The surface covered by the binder ran across several strands and adjoining loops of a DUF5655 domain-containing protein from bacterial candidate phyla. It carried many lysines and arginines, interspersed with cysteine, proline and other uncharged residues. The binder was a helical miniprotein of 84 residues that met this surface mainly through its second and fourth helices. All structures and binding outcomes described here were computed, and none came from an assay.

Target sequence: MWTCDKCKRIFKRAKQPHSCRSVPIEDHFKNKKKAKKIFDYLAGRIEKKAGKVKIISLPCCIHLFGIYDFLAALPKRESLEVRIAANRIIDSSRLVQSVPLSGKNYKNCFEITSEKEIDDEFIGWLRESYFLKPGN

Starting binder sequence: NELKEYLKELQDEFFKDPEKYIKKVNANPNFIENKKEEIKKKYPNLSEEEVEKMYDAAERLIKSLMADVEGIPGGDADFILQHQ

Co-folded model of the target and the binder:
Amino acid sequence: MWTCDKCKRIFKRAKQPHSCRSVPIEDHFKNKKKAKKIFDYLAGRIEKKAGKVKIISLPCCIHLFGIYDFLAALPKRESLEVRIAANRIIDSSRLVQSVPLSGKNYKNCFEITSEKEIDDEFIGWLRESYFLKPGN
Amino acid sequence: NELKEYLKELQDEFFKDPEKYIKKVNANPNFIENKKEEIKKKYPNLSEEEVEKMYDAAERLIKSLMADVEGIPGGDADFILQHQ
Repeated sequence: MWTCDKCKRIFKRAKQPHSCRSVPIEDHFKNKKKAKKIFDYLAGRIEKKAGKVKIISLPCCIHLFGIYDFLAALPKRESLEVRIAANRIIDSSRLVQSVPLSGKNYKNCFEITSEKEIDDEFIGWLRESYFLKPGN
Repeated sequence: NELKEYLKELQDEFFKDPEKYIKKVNANPNFIENKKEEIKKKYPNLSEEEVEKMYDAAERLIKSLMADVEGIPGGDADFILQHQ
């Protein structure tokens, strides 16, 4: 494990490339009004169905933390890309991509075009990720 | 076409040294936004609509590449390792 001396974030891999600076979250939604609506709904559903989250806004993307960094959101003009950590590839036709991360985890990537797509199935995956014990 | 050419140049620039690239983005809060003026200068015959389309693609690519390299989420157990 490695702690960045500048930003004090902790990483599994030493000298992990990362953004040490936060940005105002509203910067991510300039001219992306639809993505903002989806994101606010997503965050609200997570808090209602799973638990509290801490939001960290990085230059690349918005990160949500439960007990660990389980979700990244990347706003686009007409959609919200949502990346969810899991210790498996989420088996669904909705999956855009799953990429191995360090350890036994996978980055499961989804493209959300409306609040409707944050349905019970998707909430199930959000809860699975939120309650996952990293490093297991 | 100009879009494919520009995106390839951005990708090549990023992968030459991803850590250095991320440091540049950290040092300059307008780094990504400045790509719009770079596109106008490099491709002066593009319409405003074409510039905007190209800028949207560039922003998406850069942010996606940064997110991929940073290994977040779930690969780097930020607060949990702090509490172990």

Every substitution was made in the binder. Each mutant was compared with its parent, the best design up to that point, and its substitutions were carried forward only if it improved on that parent.

Introduced together, Lys63Leu and Ala77Trp gave a predicted affinity that was severely compromised. Lys63, in helix 4, had rested against target Cys60, close to the like charge of target Lys32, while Ala77 lay in a loop without a lasting contact. The mutant could not be placed reliably on the target, so neither its contacts nor the share of each substitution could be established.

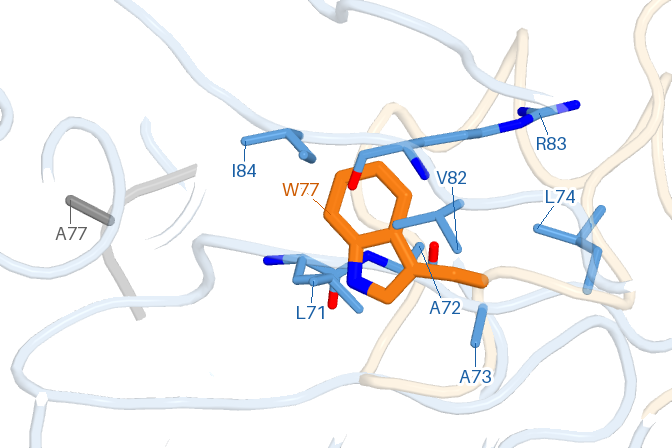
Ala77Trp overlaid on the parent's pose, with the old side chain gray, the new one orange, and target residues including Leu71, Leu74 and Arg83 blue. Here and below, any dashes link polar atoms that lie close in one sampled model; a bond that most other predictions lack is treated as absent in the text.

As a result of Glu59Gln, computed affinity decreased. Glu59 in helix 4 had formed a salt bridge with target Lys32. Glutamine has nearly the same shape but no charge, so the loss of that pairing was the probable cause, although the mutant yielded no dependable model of the complex.

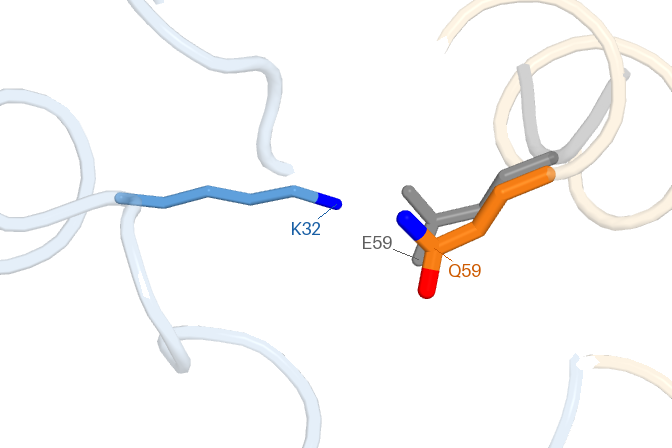
Glu59Gln overlaid on the parent's pose, beside target Lys32.

With Glu70Lys and Asp78Ile, the binder was predicted to grip the target far less well. Glu70 in helix 4 had lain against target His18 and hydrogen-bonded to the side chain and backbone of target Ser19, while Asp78 in helix 5 had paired with target Arg9. The mutant's position was uncertain, but removing two acids and adding a lysine plausibly suited this basic surface poorly.

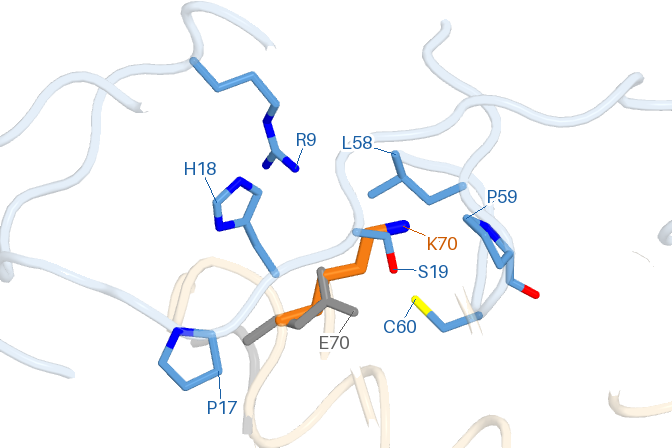
Glu70Lys overlaid on the parent's pose, near target Arg9, His18 and Ser19.

Asp76Met was likely neutral for binding. The loop aspartate had only brushed target Phe11, Lys12, Gln16 and Ser102, whereas methionine settled against target Pro134. This new nonpolar contact brought no evident advantage, and Asp76 was retained.

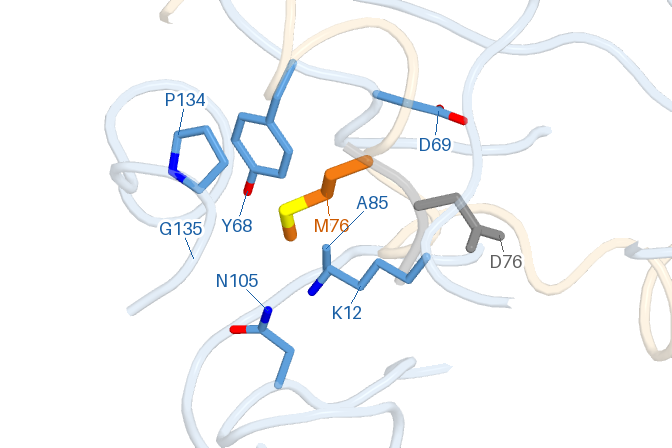
Asp76Met among target residues including Lys12, Tyr68 and Pro134.

The complex bearing Arg60Leu and Glu70Gln was predicted to be looser than that of the parent. Arg60 in helix 4 had pressed against the similarly charged target Lys76, and Glu70 had engaged target His18 and Ser19. Any relief of repulsion at position 60 may have been outweighed by the loss of the carboxylate at 70, but no trustworthy structure emerged to test that reading.

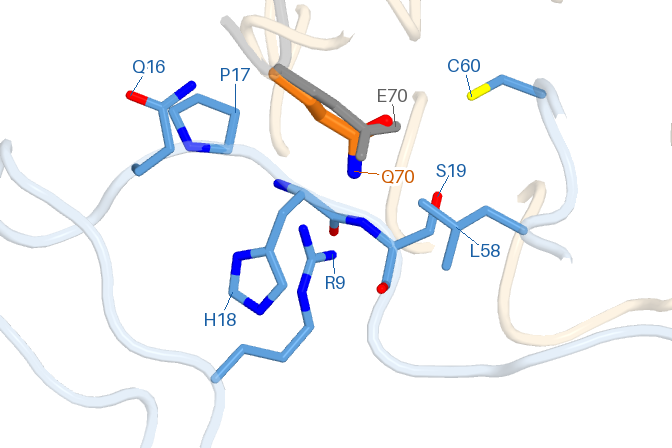
Glu70Gln overlaid on the parent's pose, near target Arg9, His18 and Ser19.

Introduced alone, Arg60Asn gave a greatly improved predicted affinity. Asparagine still lay against target Lys76, but it no longer held a positive charge beside it, and binder Ala67 gained a contact with target Leu74. Relief of repulsion probably let helix 4 sit more comfortably, a reminder that a residue can touch the target and still be a liability. This mutant became the parent.

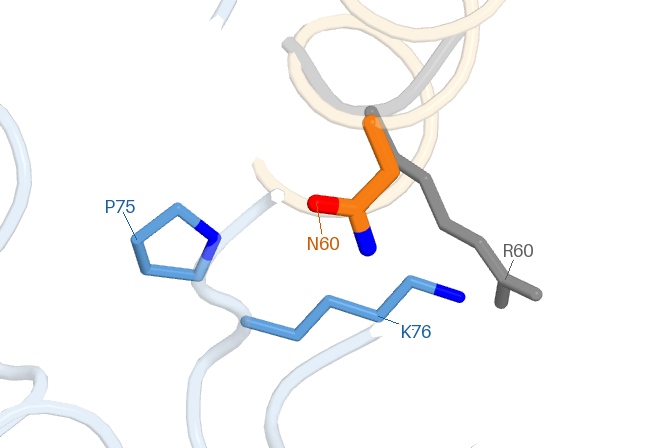
Arg60Asn beside target Pro75 and Lys76.

As a result of Pro73Phe and Gln84Leu, modelled affinity increased. Pro73, in the loop after helix 4, had touched only target Asp69. Phenylalanine nestled among target Tyr68, Ala85, Asn105, Leu132, Lys133 and Pro134, and its backbone, which has the amide hydrogen that proline lacks, hydrogen-bonded to target Asp69. Neighboring binder Ile72 also gained contacts with target Leu71, Arg83 and Ile84. At the binder's terminus, Gln84 had lacked a stable partner and Leu84 merely grazed target Val99. The contacts thus pointed to position 73, although the two substitutions were not tested separately. Both were carried forward.

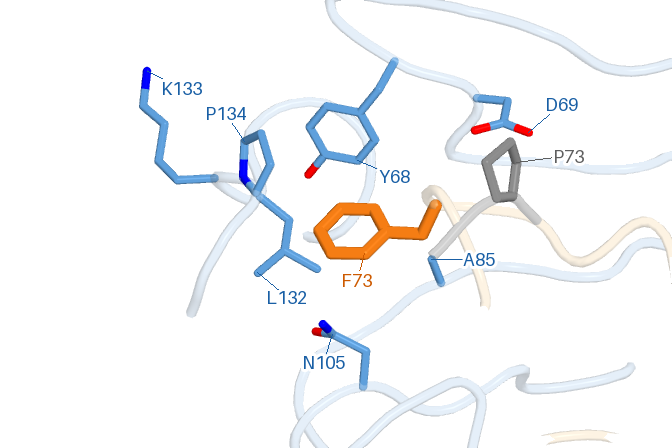
Pro73Phe, with the parent overlaid on the new pose, among target Tyr68, Asp69, Ala85, Leu132 and Pro134.

With Asn26Tyr, the binder was expected to hold the target less firmly. Asn26 in helix 2 had hydrogen-bonded to the backbone of target His18 and touched target Ser19. Tyrosine lay instead against target Cys20 and Arg21, keeping a backbone hydrogen bond with the latter. Binder Asp68 and Gly74 gained hydrogen bonds, but binder Val25 lost its bond to target Arg21 and binder Ile72 lost some packing. The ring apparently fitted this target loop less well than a small polar group.

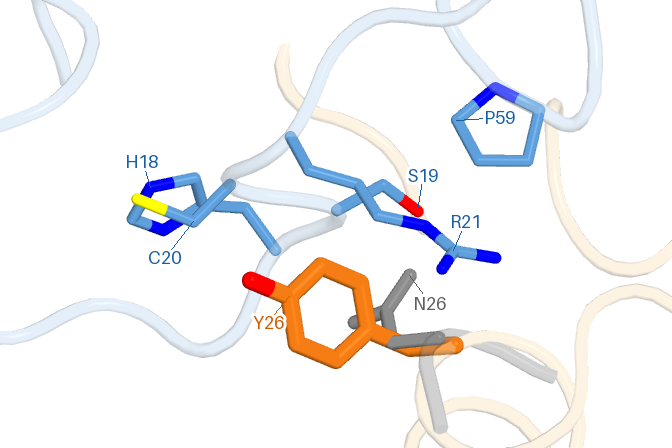
Asn26Tyr beside target His18, Ser19, Cys20 and Arg21.

Ala67Val combined with Glu70Asp was likely a setback. In helix 4, valine kept the alanine's contacts with target Cys60, Cys61 and Leu74 and added target Arg83. Aspartate preserved the glutamate's salt bridge to target Arg9 and hydrogen bonds to target Ser19, but no longer reached target Leu58. Binder Val25 and Ile72 also lost contacts. Either the added bulk or the shorter acid could have strained the fit.

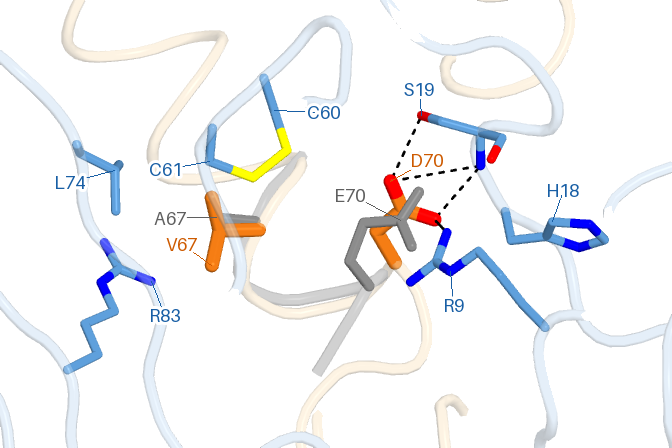
Ala67Val and Glu70Asp with target Arg9, Ser19, Cys60, Leu74 and Arg83.

The complex carrying Glu33Gln and Met66Tyr was computed to be less tight than the parent complex. Position 33, in helix 3, made no persistent contact in either design. Met66 in helix 4 had skimmed target Ser19 and Cys60, whereas tyrosine hydrogen-bonded to the first and leaned on the second. Apart from a lost contact between binder Ile72 and target Arg83, little at the interface explained the decline.

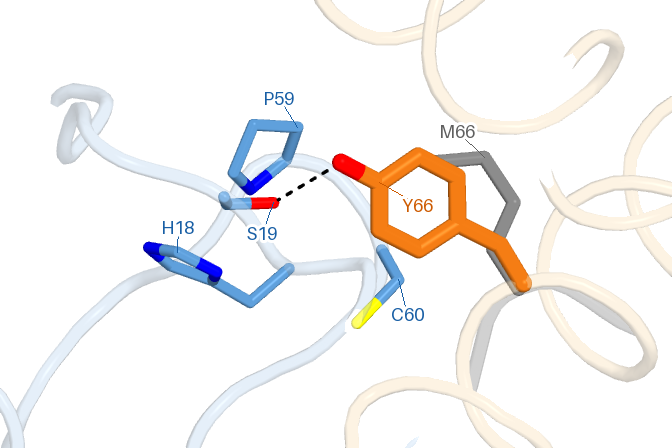
Met66Tyr near target His18, Ser19, Pro59 and Cys60.

Placed in helix 4, Asp68Trp gave a sharply reduced predicted affinity. The aspartate had formed salt bridges with both Arg83 and Lys107 of the target. No reliable arrangement was found for the mutant, presumably because a large neutral ring could not replace a compact acid between two positive charges.

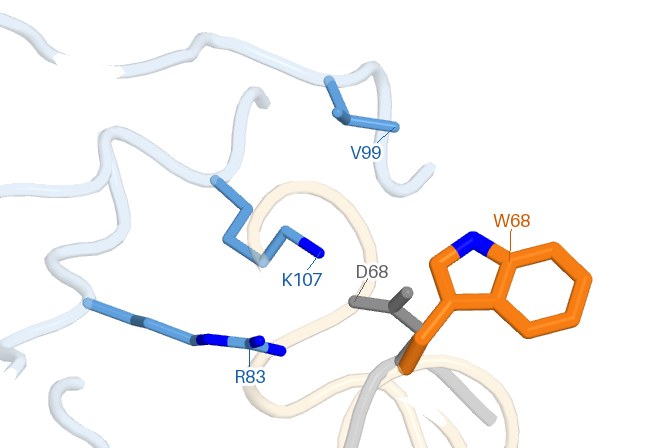
Asp68Trp overlaid on the parent's pose, near target Arg83, Val99 and Lys107.

As a result of Ser64Arg and Glu70Phe, computed affinity fell steeply. Ser64 in helix 4 had hydrogen-bonded to target Arg83, and Glu70 had engaged target Arg9, His18, Ser19 and Leu58. The new contacts could not be modelled with confidence. Either substitution might have done the damage, the first by bringing two arginines together and the second by abolishing a salt bridge and side-chain hydrogen bonds.

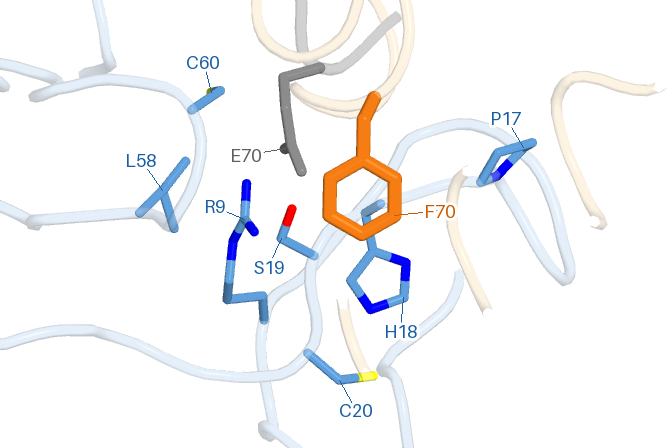
Glu70Phe overlaid on the parent's pose, near target Arg9, His18, Ser19 and Leu58.

With Asn26Asp and Asp78Tyr, the binder was predicted to grip the target better. Asp26 exchanged the hydrogen bond to target His18 for bonds to target Ser19 and the backbone of target Cys20, while keeping the backbone bond with target Arg21, whose charge may also have favored an acid. Tyr78 gave up a salt bridge with target Arg13 and lay against target Leu101. Binder Leu81 now touched that arginine and binder Asp76 hydrogen-bonded to target Ser102, although binder Ile72 and Ala77 lost contacts. The gain could not be assigned to either substitution, and both passed into the new parent.

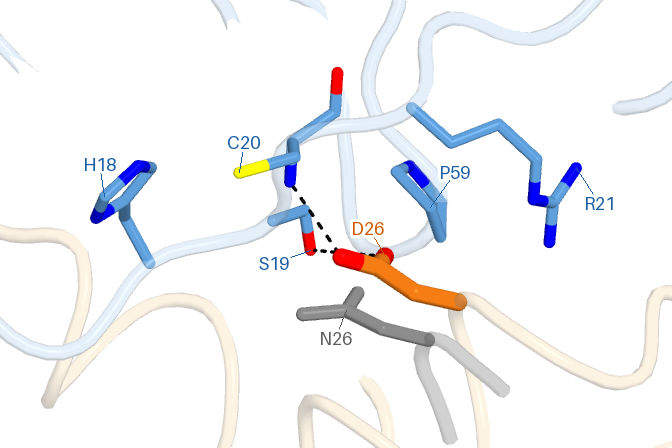
Asn26Asp beside target His18, Ser19, Cys20 and Arg21.

Asp76Trp likely made little difference to binding. Aspartate had paired with target Lys12, touched target Leu101 and hydrogen-bonded to target Ser102. Tryptophan lay instead on target Gln16 and Pro17, while binder Ile22, Tyr78 and Leu81 lost contacts and binder Glu70 regained target Leu58. As with methionine, this loop position seemed able to trade partners at little cost. The parent was kept.

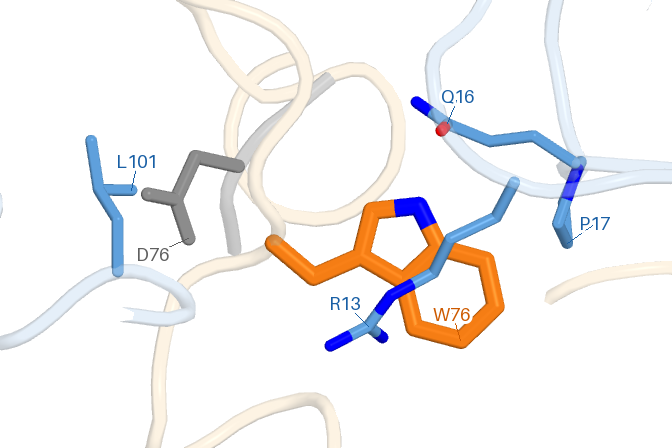
Asp76Trp, with the parent overlaid on the new pose, near target Arg13, Gln16, Pro17 and Leu101.

The complex bearing Ser64Tyr and Phe73Trp was predicted to be much looser than that of the parent. Tyr64 replaced the serine's side-chain hydrogen bond to target Arg83 with a backbone one, pressed against target Glu81 and Arg83, and bonded to target Gln97. Trp73 occupied much the same site as phenylalanine, adding target Leu101 and Asn105 but losing target Lys133 and part of the bonding to target Asp69. Binder Tyr78 and Leu81 lost their contacts, suggesting that the extra bulk disturbed the fit elsewhere.

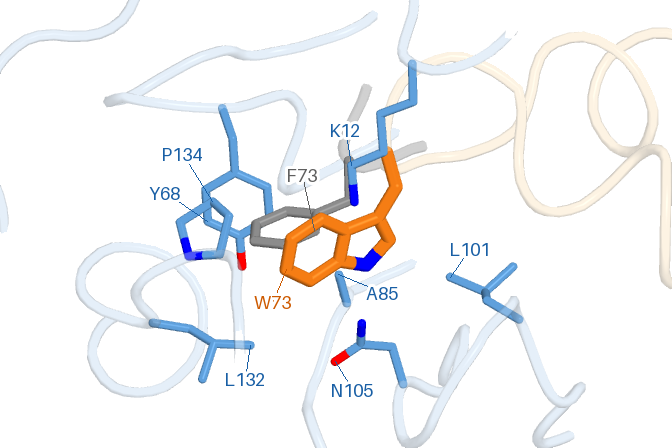
Phe73Trp among target Tyr68, Ala85, Leu101, Asn105, Leu132 and Pro134.

Introduced as a pair, Phe73Trp and Leu81Met gave a predicted affinity that was essentially conserved. Tryptophan retained the phenylalanine's contacts and added target Asn105. In helix 5, Met81 lost the leucine's contact with target Arg13, and Tyr78 parted from target Leu101. Neither substitution was adopted, but the tolerance of Trp73 here suggested that Ser64Tyr had been the main liability in the preceding mutant.

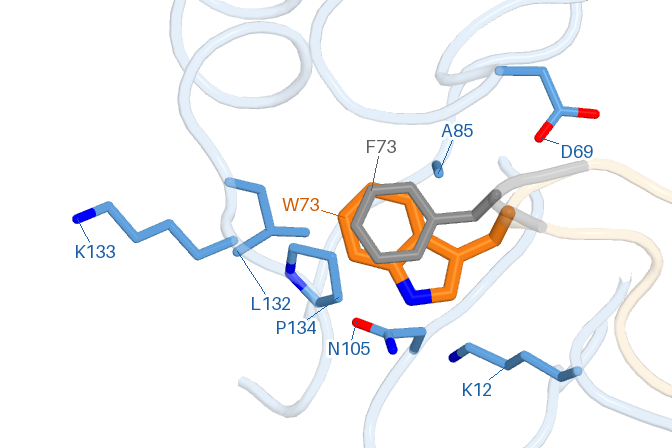
Phe73Trp among target Asp69, Ala85, Asn105, Leu132, Lys133 and Pro134.

As a result of Ala67Trp, modelled affinity decreased greatly. Alanine had fitted against target Cys60 and Leu74, and tryptophan also reached target Cys61, Ala72, Ala73, Glu81 and Arg83. However, the binder shifted, its Glu70 losing a hydrogen bond to target Ser19 and its Ile72 leaving target Ile84 and Ala85. The ring probably acted as a wedge, making its own contacts at the expense of its neighbors.

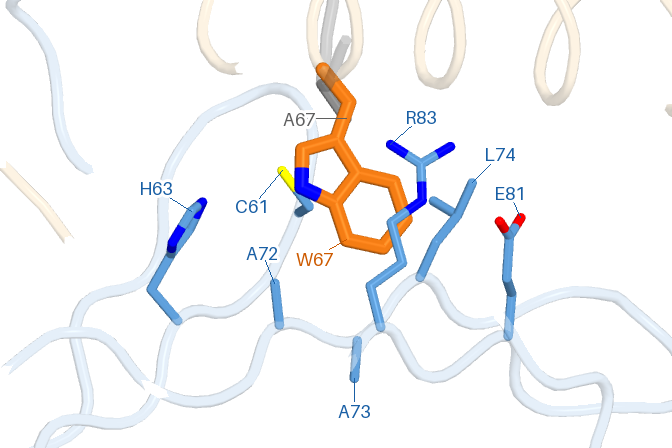
Ala67Trp among target Cys61, His63, Ala72, Leu74, Glu81 and Arg83.

With Asp26Ile, the binder was expected to hold the target far more weakly. Isoleucine touched target Ser19 and Arg21 and kept the backbone bond with the latter, but could not reproduce the aspartate's hydrogen bonds to target Ser19 and Cys20. Binder Val25 and Phe73 also lost backbone bonds. Together with Asn26Tyr, this implied a preference for a short polar side chain here.

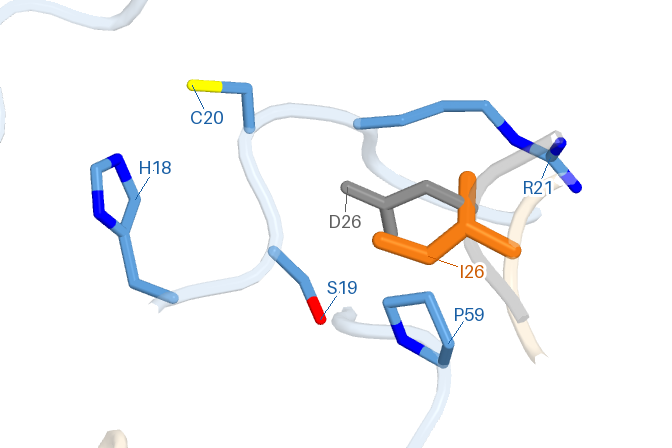
Asp26Ile beside target Ser19, Cys20 and Arg21.

Val25Gly combined with Phe73Tyr was likely a major setback. Val25 in helix 2 had made a backbone hydrogen bond with target Arg21, whereas glycine only grazed target His18 and Ser19. Tyr73 held none of the phenylalanine's contacts, and the binder moved, its Glu19, Ile22 and Asp26 losing packing against the target. Glycine may have loosened the helix, or the added hydroxyl may have hindered seating of the ring. The double mutant could not distinguish these causes.

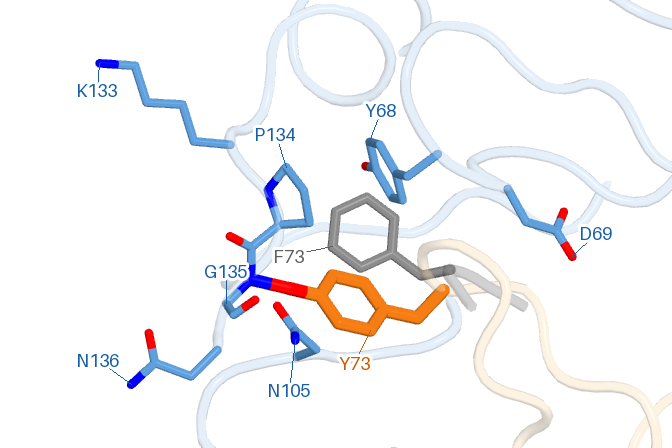
Phe73Tyr with target Tyr68, Asp69, Lys133 and Pro134.

The best design overall carried Asn26Asp, Arg60Asn, Pro73Phe, Asp78Tyr and Gln84Leu. It was predicted to bind far better than the starting design, and its interface was modelled with confidence.

Final binder sequence: NELKEYLKELQDEFFKDPEKYIKKVDANPNFIENKKEEIKKKYPNLSEEEVEKMYDAAENLIKSLMADVEGIFGGDAYFILQHL

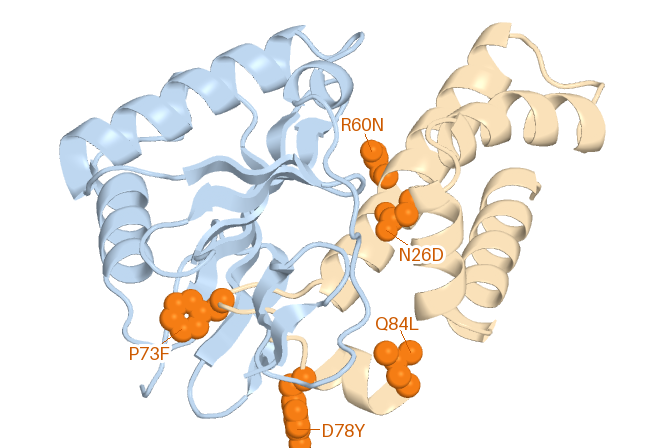
The final complex, with the target pale blue, the binder pale orange, and side chains that differ from the start shown as orange spheres.

The predictions favored a binder that met the target's positive charges with acids along helix 4: Glu59 for target Lys32, Asp68 for target Arg83 and Lys107, and Glu70 for target Arg9, with further hydrogen bonds to target Ser19. Among these acids, they favored neutral Asn60 opposite target Lys76, and small side chains, serine and alanine, at positions 64 and 67.

On one flank, binder position 26 was best served by a short hydrogen-bonding residue against the target loop from His18 to Arg21. On the other, phenylalanine or tryptophan at binder position 73 filled the site around target Tyr68, Ala85 and Pro134. Position 76 was permissive, and the separate value of Tyr78 and Leu84 remained unresolved. The predictions argued against a positive charge at 60, removal of the acids at 59, 68 and 70, a bulky or nonpolar residue at 26, and enlargement of 64 or 67, even where a larger side chain touched more of the target.